Side-chain recognition between a minibinder and a bacterial four-helix bundle protein

An aspartate, flanked by glutamates, marks the acidic end of a helical binding site on the target, a bacterial four-helix bundle protein. From there the site runs across a glycine and an isoleucine toward a region rich in basic side chains. The binder is a miniprotein of 67 residues that meets this surface with two helices and the loop between them.

Target sequence: MKIKSFKDLEIYQLSVVLAKVIYKLTEKLPREEKFIIRDQFIRAVTSIGANIAEGFGRDTTKEFIKFLYNSRGSLMEVEHFLNLSIELNYFKSEEIKEIENRCDVLGIKINNLIRSLKQRSITS

Starting binder sequence: MKKLNKKEEKQFKEIIADFIDDLAFLQSKVERRKQTGSKVMTDEFILEELEEIVKTHKESLEKLFNQ

The two are predicted to dock like this:
């Protein structure tokens, strides 16, 4: 497959899908959380794709890897807010199970790309 | 065993650090499984991922030792 834009990356496409799902999920949060948890949740999930896109635009593989780590960190932050939302009784585990599965898939694929890029760097 | 120069010693440390990071990431996903009931992180997937992590970093070390 020819990668000509960050939009061609599967991890970017999956990050957008995850963001859409989180935007919809967070509409259900109590009004008082709109400027507290929801803001941070949305910032975290949108940062995943933003970091992928920015890293793709950088000159070197080393810089791309740095931004992929930032994306991985933002995804872990999303996972934190999902857990917090359950602990605060805003959602039940069953309601977010598919979202948790999406987080696992995306995280694994980001990490696989990081590993692949690092292996190519060492061998060249 | 080939003696590593300072550049190669740095590469060795980086490979080991990356190996540790891969294992830590896998560990974090396995720990999440208890809470989420993940259908992605099956026992078979975990074993396959572990095999791939080991293969990747072993290959990197082999190339470093043979350059």
């Amino acid at each position: 497959m020819k990668i000509k834009s960050f939009k061609d990356l599967e991890i970017y496409q999956l990050s957008v899908v995850l963001a859409k799902v989180i935007y919809k999920l967070t509409e259900k949060l109590p009004r008082e959380e709109k400027f507290i948890i929801r803001d941070q949740f949305i910032r975290a999930v949108t940062s995943i794709g933003a970091n992928i896109a920015e890293g793709f635009g950088r000159d070197t593989t080393k810089e791309f890897i740095k931004f992929l780590y930032n994306s991985r960190g933002s995804l872990m932050e999303v996972e934190h807010f999902l857990n917090l939302s359950i602990e605060l009784n805003y959602f039940k585990s069953e309601e977010i199970k598919e979202i948790e599965n999406r987080c696992d898939v995306l995280g694994i694929k980001i990490n696989n790309l990081i590993r692949s890029l690092k292996q190519r760097s060492i061998t060249s | 065993m080939k003696k590593l120069n300072k550049k190669e010693e740095k590469q060795f440390k980086e490979i080991i650090a990356d190996f540790i990071d891969d294992l830590a990431f896998l560990q974090s996903k396995v720990e999440r499984r208890k809470q989420t009931g993940s259908k992605v992180m099956t026992d078979e997937f975990i074993l396959e991922e572990l095999e791939e992590i080991v293969k990747t970093h072993k290959e990197s070390l082999e190339k470093l030792f043979n350059q």

All structures and binding effects here are model predictions, and experiments might show something different.

In the starting complex, Lys29 and Arg32 of the binder's first helix face the target's acidic cluster of Glu79, Glu100 and Asp104. Binder Phe25 lies over target Gly107, while binder Asp18, Asp21 and Asp22 pair with target Lys118, Arg72 and Arg115, respectively. Each design is made from, and compared with, the current lead, which is at first the starting binder.

1. For the Asp18Tyr+Val40Met+His57Leu variant, the predicted strength of binding shrinks. In the current lead, Asp18 forms a salt bridge with target Lys118, the loop residue Val40 rests against target Asn101, Asp104 and Val105, and His57 of the second helix grazes target Arg115. The variant cannot be placed reliably, so a lost charge pair and a crowded loop are only possible explanations. The changes are dropped.

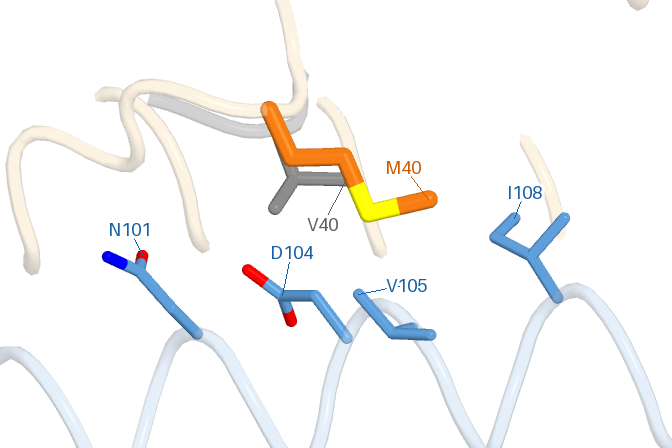
Val40Met is shown with the old side chain in gray, the new one in orange, and target Asn101, Asp104, Val105 and Ile108 in blue. These views use one predicted model apiece and draw its polar contacts as dashes; the text goes by what most predictions agree on, which may be fewer bonds.

2. In the mutant Asp21Leu+Gln35Gly+Glu49Gly, computed target binding is diminished. The changes remove the carboxylates that pair with target Arg72 and Arg115, along with a glutamine that only brushes target Asn83. Each binder helix also receives a glycine, which may loosen it. No dependable arrangement of the complex emerges to separate these effects, and the current lead stands.

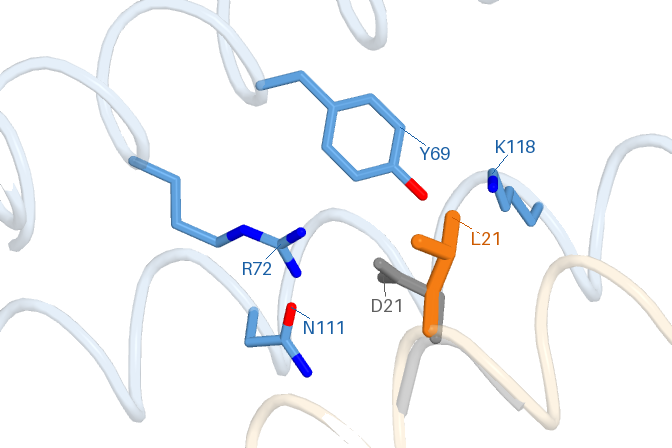
Asp21Leu is shown near target Tyr69 and Arg72, with the variant laid onto the earlier design's pose.

3. The binder with Asp18Ile is expected to bind far less avidly than the current lead. Isoleucine cannot keep the salt bridge to target Lys118, and its short, branched side chain may reach too little of the target to compensate. This remains an inference, since the variant's position on the target is uncertain. Asp18 stays.

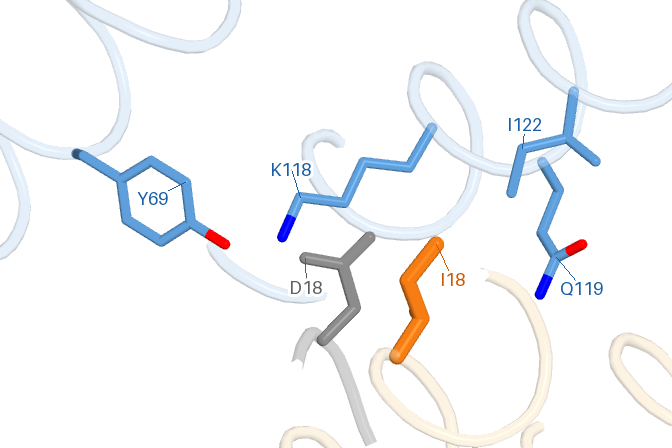
Asp18Ile is shown with target Tyr69, Lys118, Gln119 and Ile122.

4. Modelled binding after Phe25Gln+Arg32His+Gln35Ser deteriorates sharply. In the current lead, Phe25 lies against target Arg72, Gly107 and Asn111, and Arg32 forms salt bridges across the acidic cluster. Glutamine lacks the aromatic face, and histidine is shorter than arginine and mostly uncharged. Either loss seems more serious than that of the peripheral Gln35, but no trustworthy structure is available to tell. None is kept.

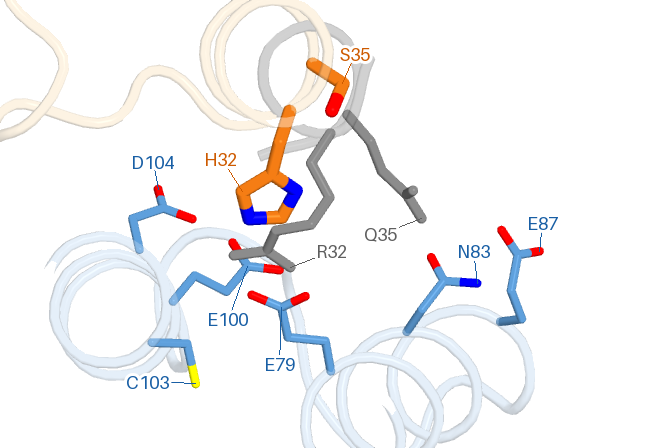
Arg32His and Gln35Ser are shown with target Glu79, Asn83, Glu100 and Asp104.

5. Following Ile15Tyr+Arg32Tyr+Glu59Arg, the complex is predicted to show greatly impaired binding. The replaced residues span the site: Ile15 touches target Ile122, Arg32 engages the acidic cluster, and Glu59 hydrogen-bonds to target Gln119. Removing a positive charge from among the target's carboxylates is a plausible cause, although the changes come together and the new contacts are unresolved. The design is set aside.

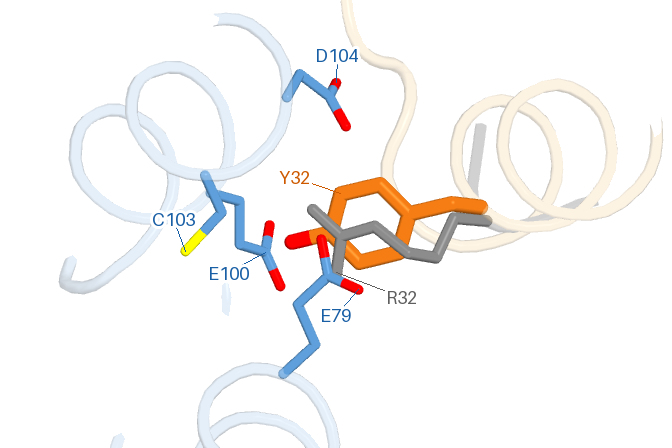
Arg32Tyr is shown with target Glu79, Glu100, Cys103 and Asp104.

6. For the Asp21His+Met41Arg+Phe45Tyr variant, the computed strength of binding falls. Arg41 in the loop gains a salt bridge to target Asp104, and Tyr45 sits on target Ile108 as phenylalanine does. His21, however, trades the salt bridge with target Arg72 for a backbone hydrogen bond, and the first helix loses its packing on target Lys118 and Ile122 and its hydrogen bond to Asn111. These losses may outweigh the new charge pair. The current lead remains.

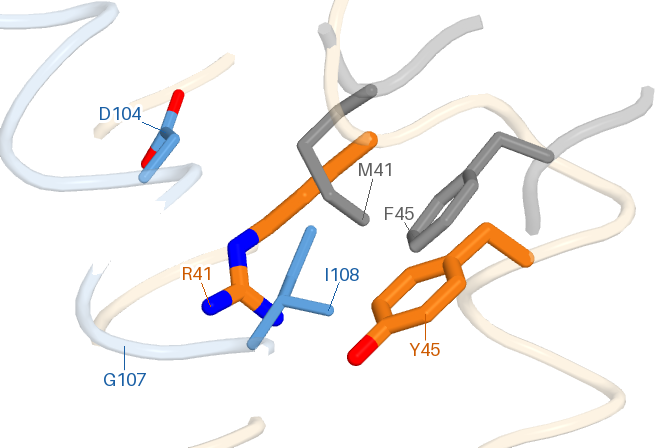
Met41Arg and Phe45Tyr are shown with target Asp104, Gly107 and Ile108.

7. In the mutant Asp22Glu, predicted target binding is diminished. Glutamate keeps the hydrogen bond to target Asn111 and the salt bridge to target Arg115, and also leans against that arginine. Elsewhere, binder Asp18 gains a hydrogen bond to target Tyr69 while binder Glu59 loses its bond to target Gln119. The contacts do not clearly explain the decline, though the shorter acid may fit the spacing better. Asp22 is retained.

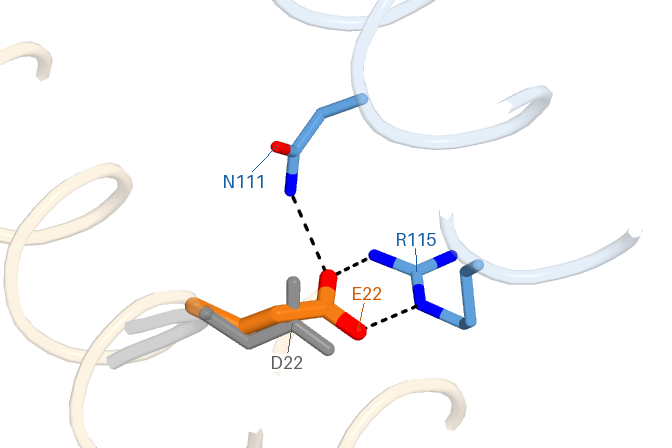
Asp22Glu is shown with target Asn111 and Arg115.

8. The binder with Asp18Trp is predicted to bind more avidly than the current lead. Tryptophan gives up the salt bridge but still lies against target Lys118 and now reaches target Ile122, while binder Asp21 gains a hydrogen bond to target Tyr69. The broad indole probably covers nonpolar surface that the isoleucine of design 3 cannot. Tyrosine, seen only alongside other changes, offers no clean comparison. This design becomes the current lead.

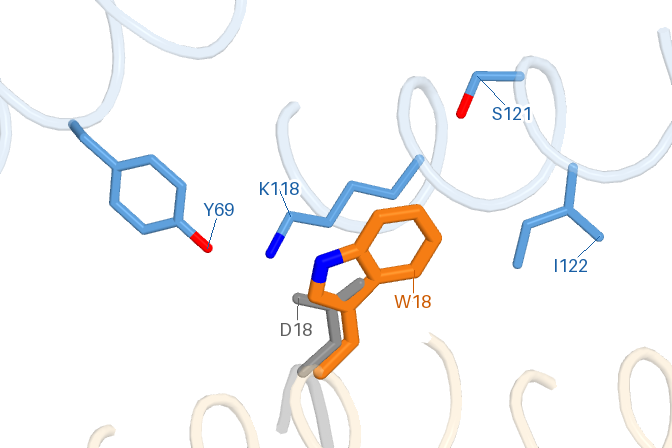
Asp18Trp is shown with target Tyr69, Lys118, Ser121 and Ile122.

9. Computed binding after Lys29Arg+Lys39Ser+Glu49Gln improves. Arg29 preserves the salt bridges to target Glu79 and Asp104, and its wide guanidinium group may span them better than an amine does. Ser39 keeps the loop's backbone hydrogen bond to target Asn101 and adds one from its hydroxyl. Glu49 rests on target Ile108 in the current lead, whereas Gln49 only skims target Ile108 and Asn112. No single change can be credited, and all three pass into the new current lead.

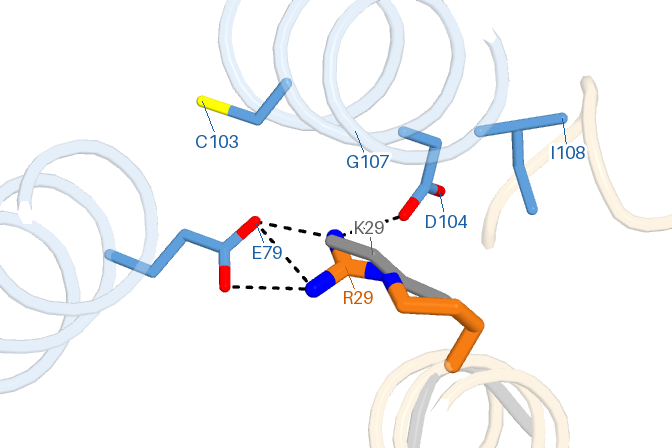
Lys29Arg is shown with target Glu79, Cys103, Asp104, Gly107 and Ile108.

10. Following Arg32Ile+Ser39Asn+Glu52Ala, the modelled complex shows impaired binding. Ile32 contacts target Met76 and Glu79 but cannot form salt bridges. Binder Arg33 takes over the pairing with target Glu79, apparently without making up the loss. Asn39 also gives up the hydrogen bonds to target Asn101, while position 52 stays at the fringe of target Arg115. The changes are discarded.

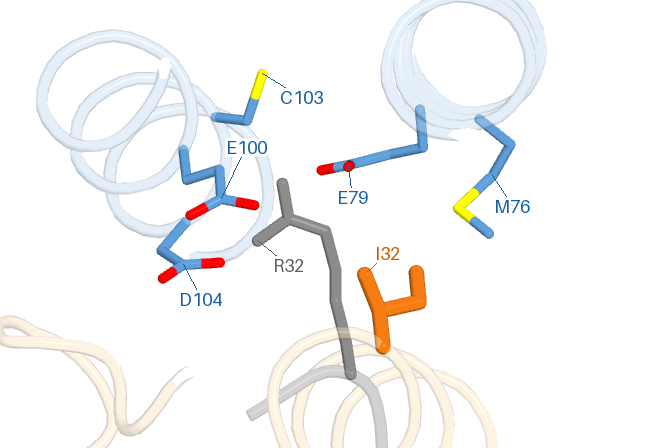
Arg32Ile is shown with target Met76, Glu79, Glu100 and Asp104.

11. For the Phe25Tyr variant, the predicted strength of binding persists at about the same level. The ring still covers target Arg72, Gly107 and Asn111, but no longer packs against target Met76 and Ile108 as it does in the current lead. Binder Arg29 gains a hydrogen bond to the backbone of target Cys103. Glycine leaves a shallow patch on a helix, and either flat ring seems to suit it. Phe25 stays.

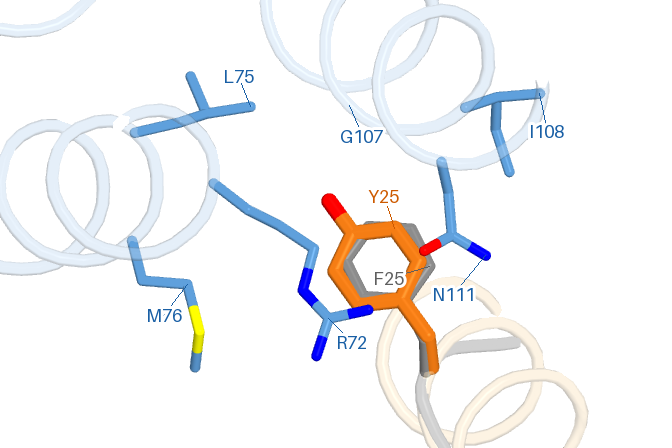
Phe25Tyr is shown with target Arg72, Met76, Gly107, Ile108 and Asn111.

12. In the mutant Thr56Ser, computed target binding is essentially preserved. Threonine, on the second helix, lies against target Arg115 and Gln119. Serine keeps the arginine contact and hydrogen-bonds to the glutamine instead, which suggests that the methyl group is dispensable. The current lead is unchanged.

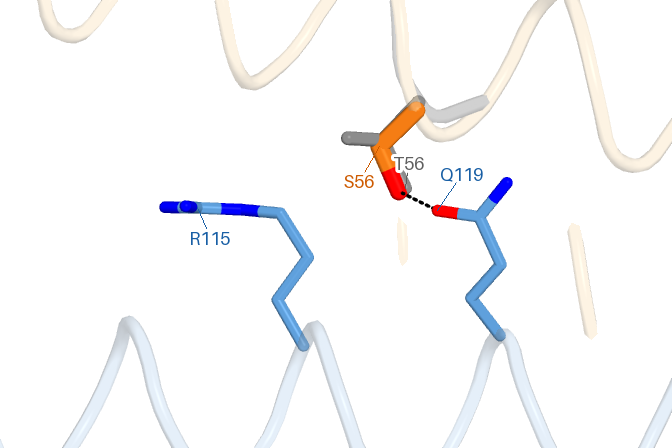
Thr56Ser is shown with target Arg115 and Gln119.

13. The binder with Leu4Phe+Phe45Val+Thr56Ser is expected to bind more avidly than the current lead. Position 4 has no lasting contact with the target before or after, and Ser56 retains only the packing against target Arg115. The smaller Val45 largely withdraws from target Ile108, as does binder Phe25, while binder Met41 settles onto it. These contacts do not readily explain the gain. Since Thr56Ser alone is neutral, the other changes or the combination probably account for it. All three are carried forward.

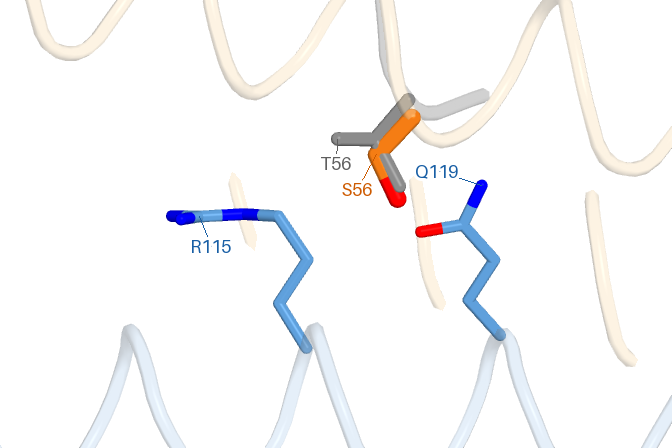
The Thr56Ser change of this design is shown beside target Arg115 and Gln119.

14. Predicted binding after Arg32Ala+Gly37Ser+Glu59Lys deteriorates greatly. Ala32 is out of touch with the target, and binder Arg33 again steps in at target Glu79. Ser37 hydrogen-bonds to target Lys97, as the glycine backbone does, but the loop loses its backbone bond to target Asn101 and its packing on target Ile108. Lys59 merely rests on target Gln119, without the hydrogen bond. Loss of Arg32 is the likeliest cause, though it is not isolated. The design is dropped.

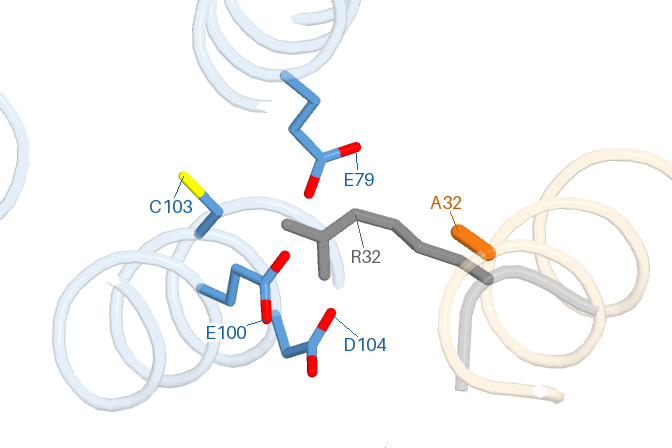
Arg32Ala is shown with target Glu79, Glu100, Cys103 and Asp104.

15. Following Ser39Gly+Ile53Arg+Ser60Pro, the computed complex shows severely impaired binding. Gly39 keeps only the backbone hydrogen bond to target Asn101. Where Ile53 just grazes target Arg115, Arg53 brings a like charge against it. Pro60 contacts target Ile122 more closely than serine does, but may distort the second helix. Binder Arg32 also loses its salt bridge to target Asp104. Any of these could contribute, and the current lead stands.

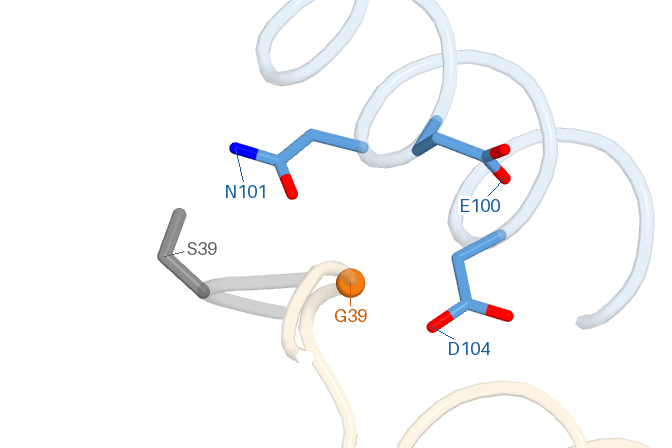
Ser39Gly is shown with target Glu100, Asn101 and Asp104, with the old binder laid onto the new pose.

16. For the Ile53Asp variant, the modelled strength of binding shrinks. Asp53 forms a salt bridge with target Arg115, but binder Ile15 and Trp18 leave target Ile122, the tryptophan turning to target Ile65 and Tyr69. Designs with either charge at position 53 fare worse, so the isoleucine may help hold the binder's helices in register. The change is not kept.

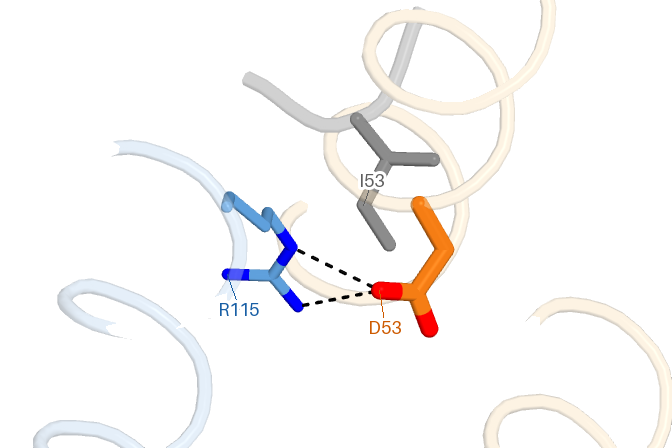
Ile53Asp is shown with target Arg115.

The best binder overall is design 13, which differs from the start by Leu4Phe+Asp18Trp+Lys29Arg+Lys39Ser+Phe45Val+Glu49Gln+Thr56Ser. It is predicted to bind far better than the starting binder, and its interface is modelled with confidence.

Final binder sequence: MKKFNKKEEKQFKEIIAWFIDDLAFLQSRVERRKQTGSSVMTDEVILEQLEEIVKSHKESLEKLFNQ

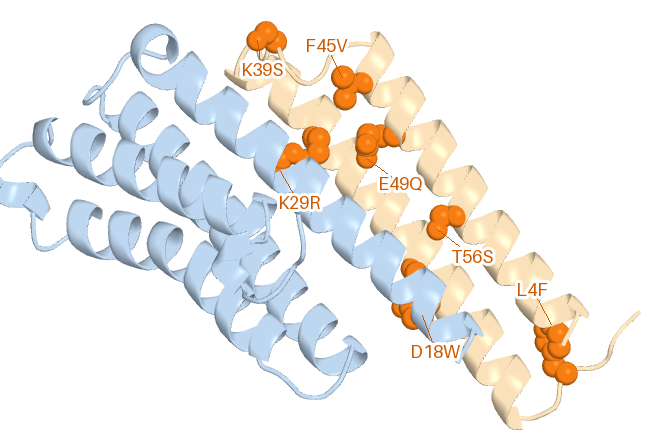
The whole final complex is shown with the target in pale blue, the binder in pale orange, and the side chains that differ from the start as orange spheres.

The predictions favor a binder whose first helix follows the target's pattern of charge. Arginines at binder positions 29 and 32 meet target Glu79, Glu100 and Asp104, while aspartates at 21 and 22 meet target Arg72 and Arg115. Between them, position 25 suits phenylalanine or tyrosine over target Gly107. At the basic end, tryptophan at 18 covers target Lys118 and, with binder Ile15, target Ile122. In the favored loop, Ser38 and Ser39 hydrogen-bond to target Asp104 and Asn101, and Val40 and Met41 cover target Val105 and Ile108. The second helix accepts serine or threonine at 56 and offers Glu59 to target Gln119.

The predictions disfavor isoleucine at binder position 18, a longer acid at 22 and a charge at 53. Every design that replaces Arg32, or puts glycine or proline into a helix, also fares worse, although always with other changes present. An added salt bridge is no assurance of better predicted binding when the first helix loses its packing on target Ile122.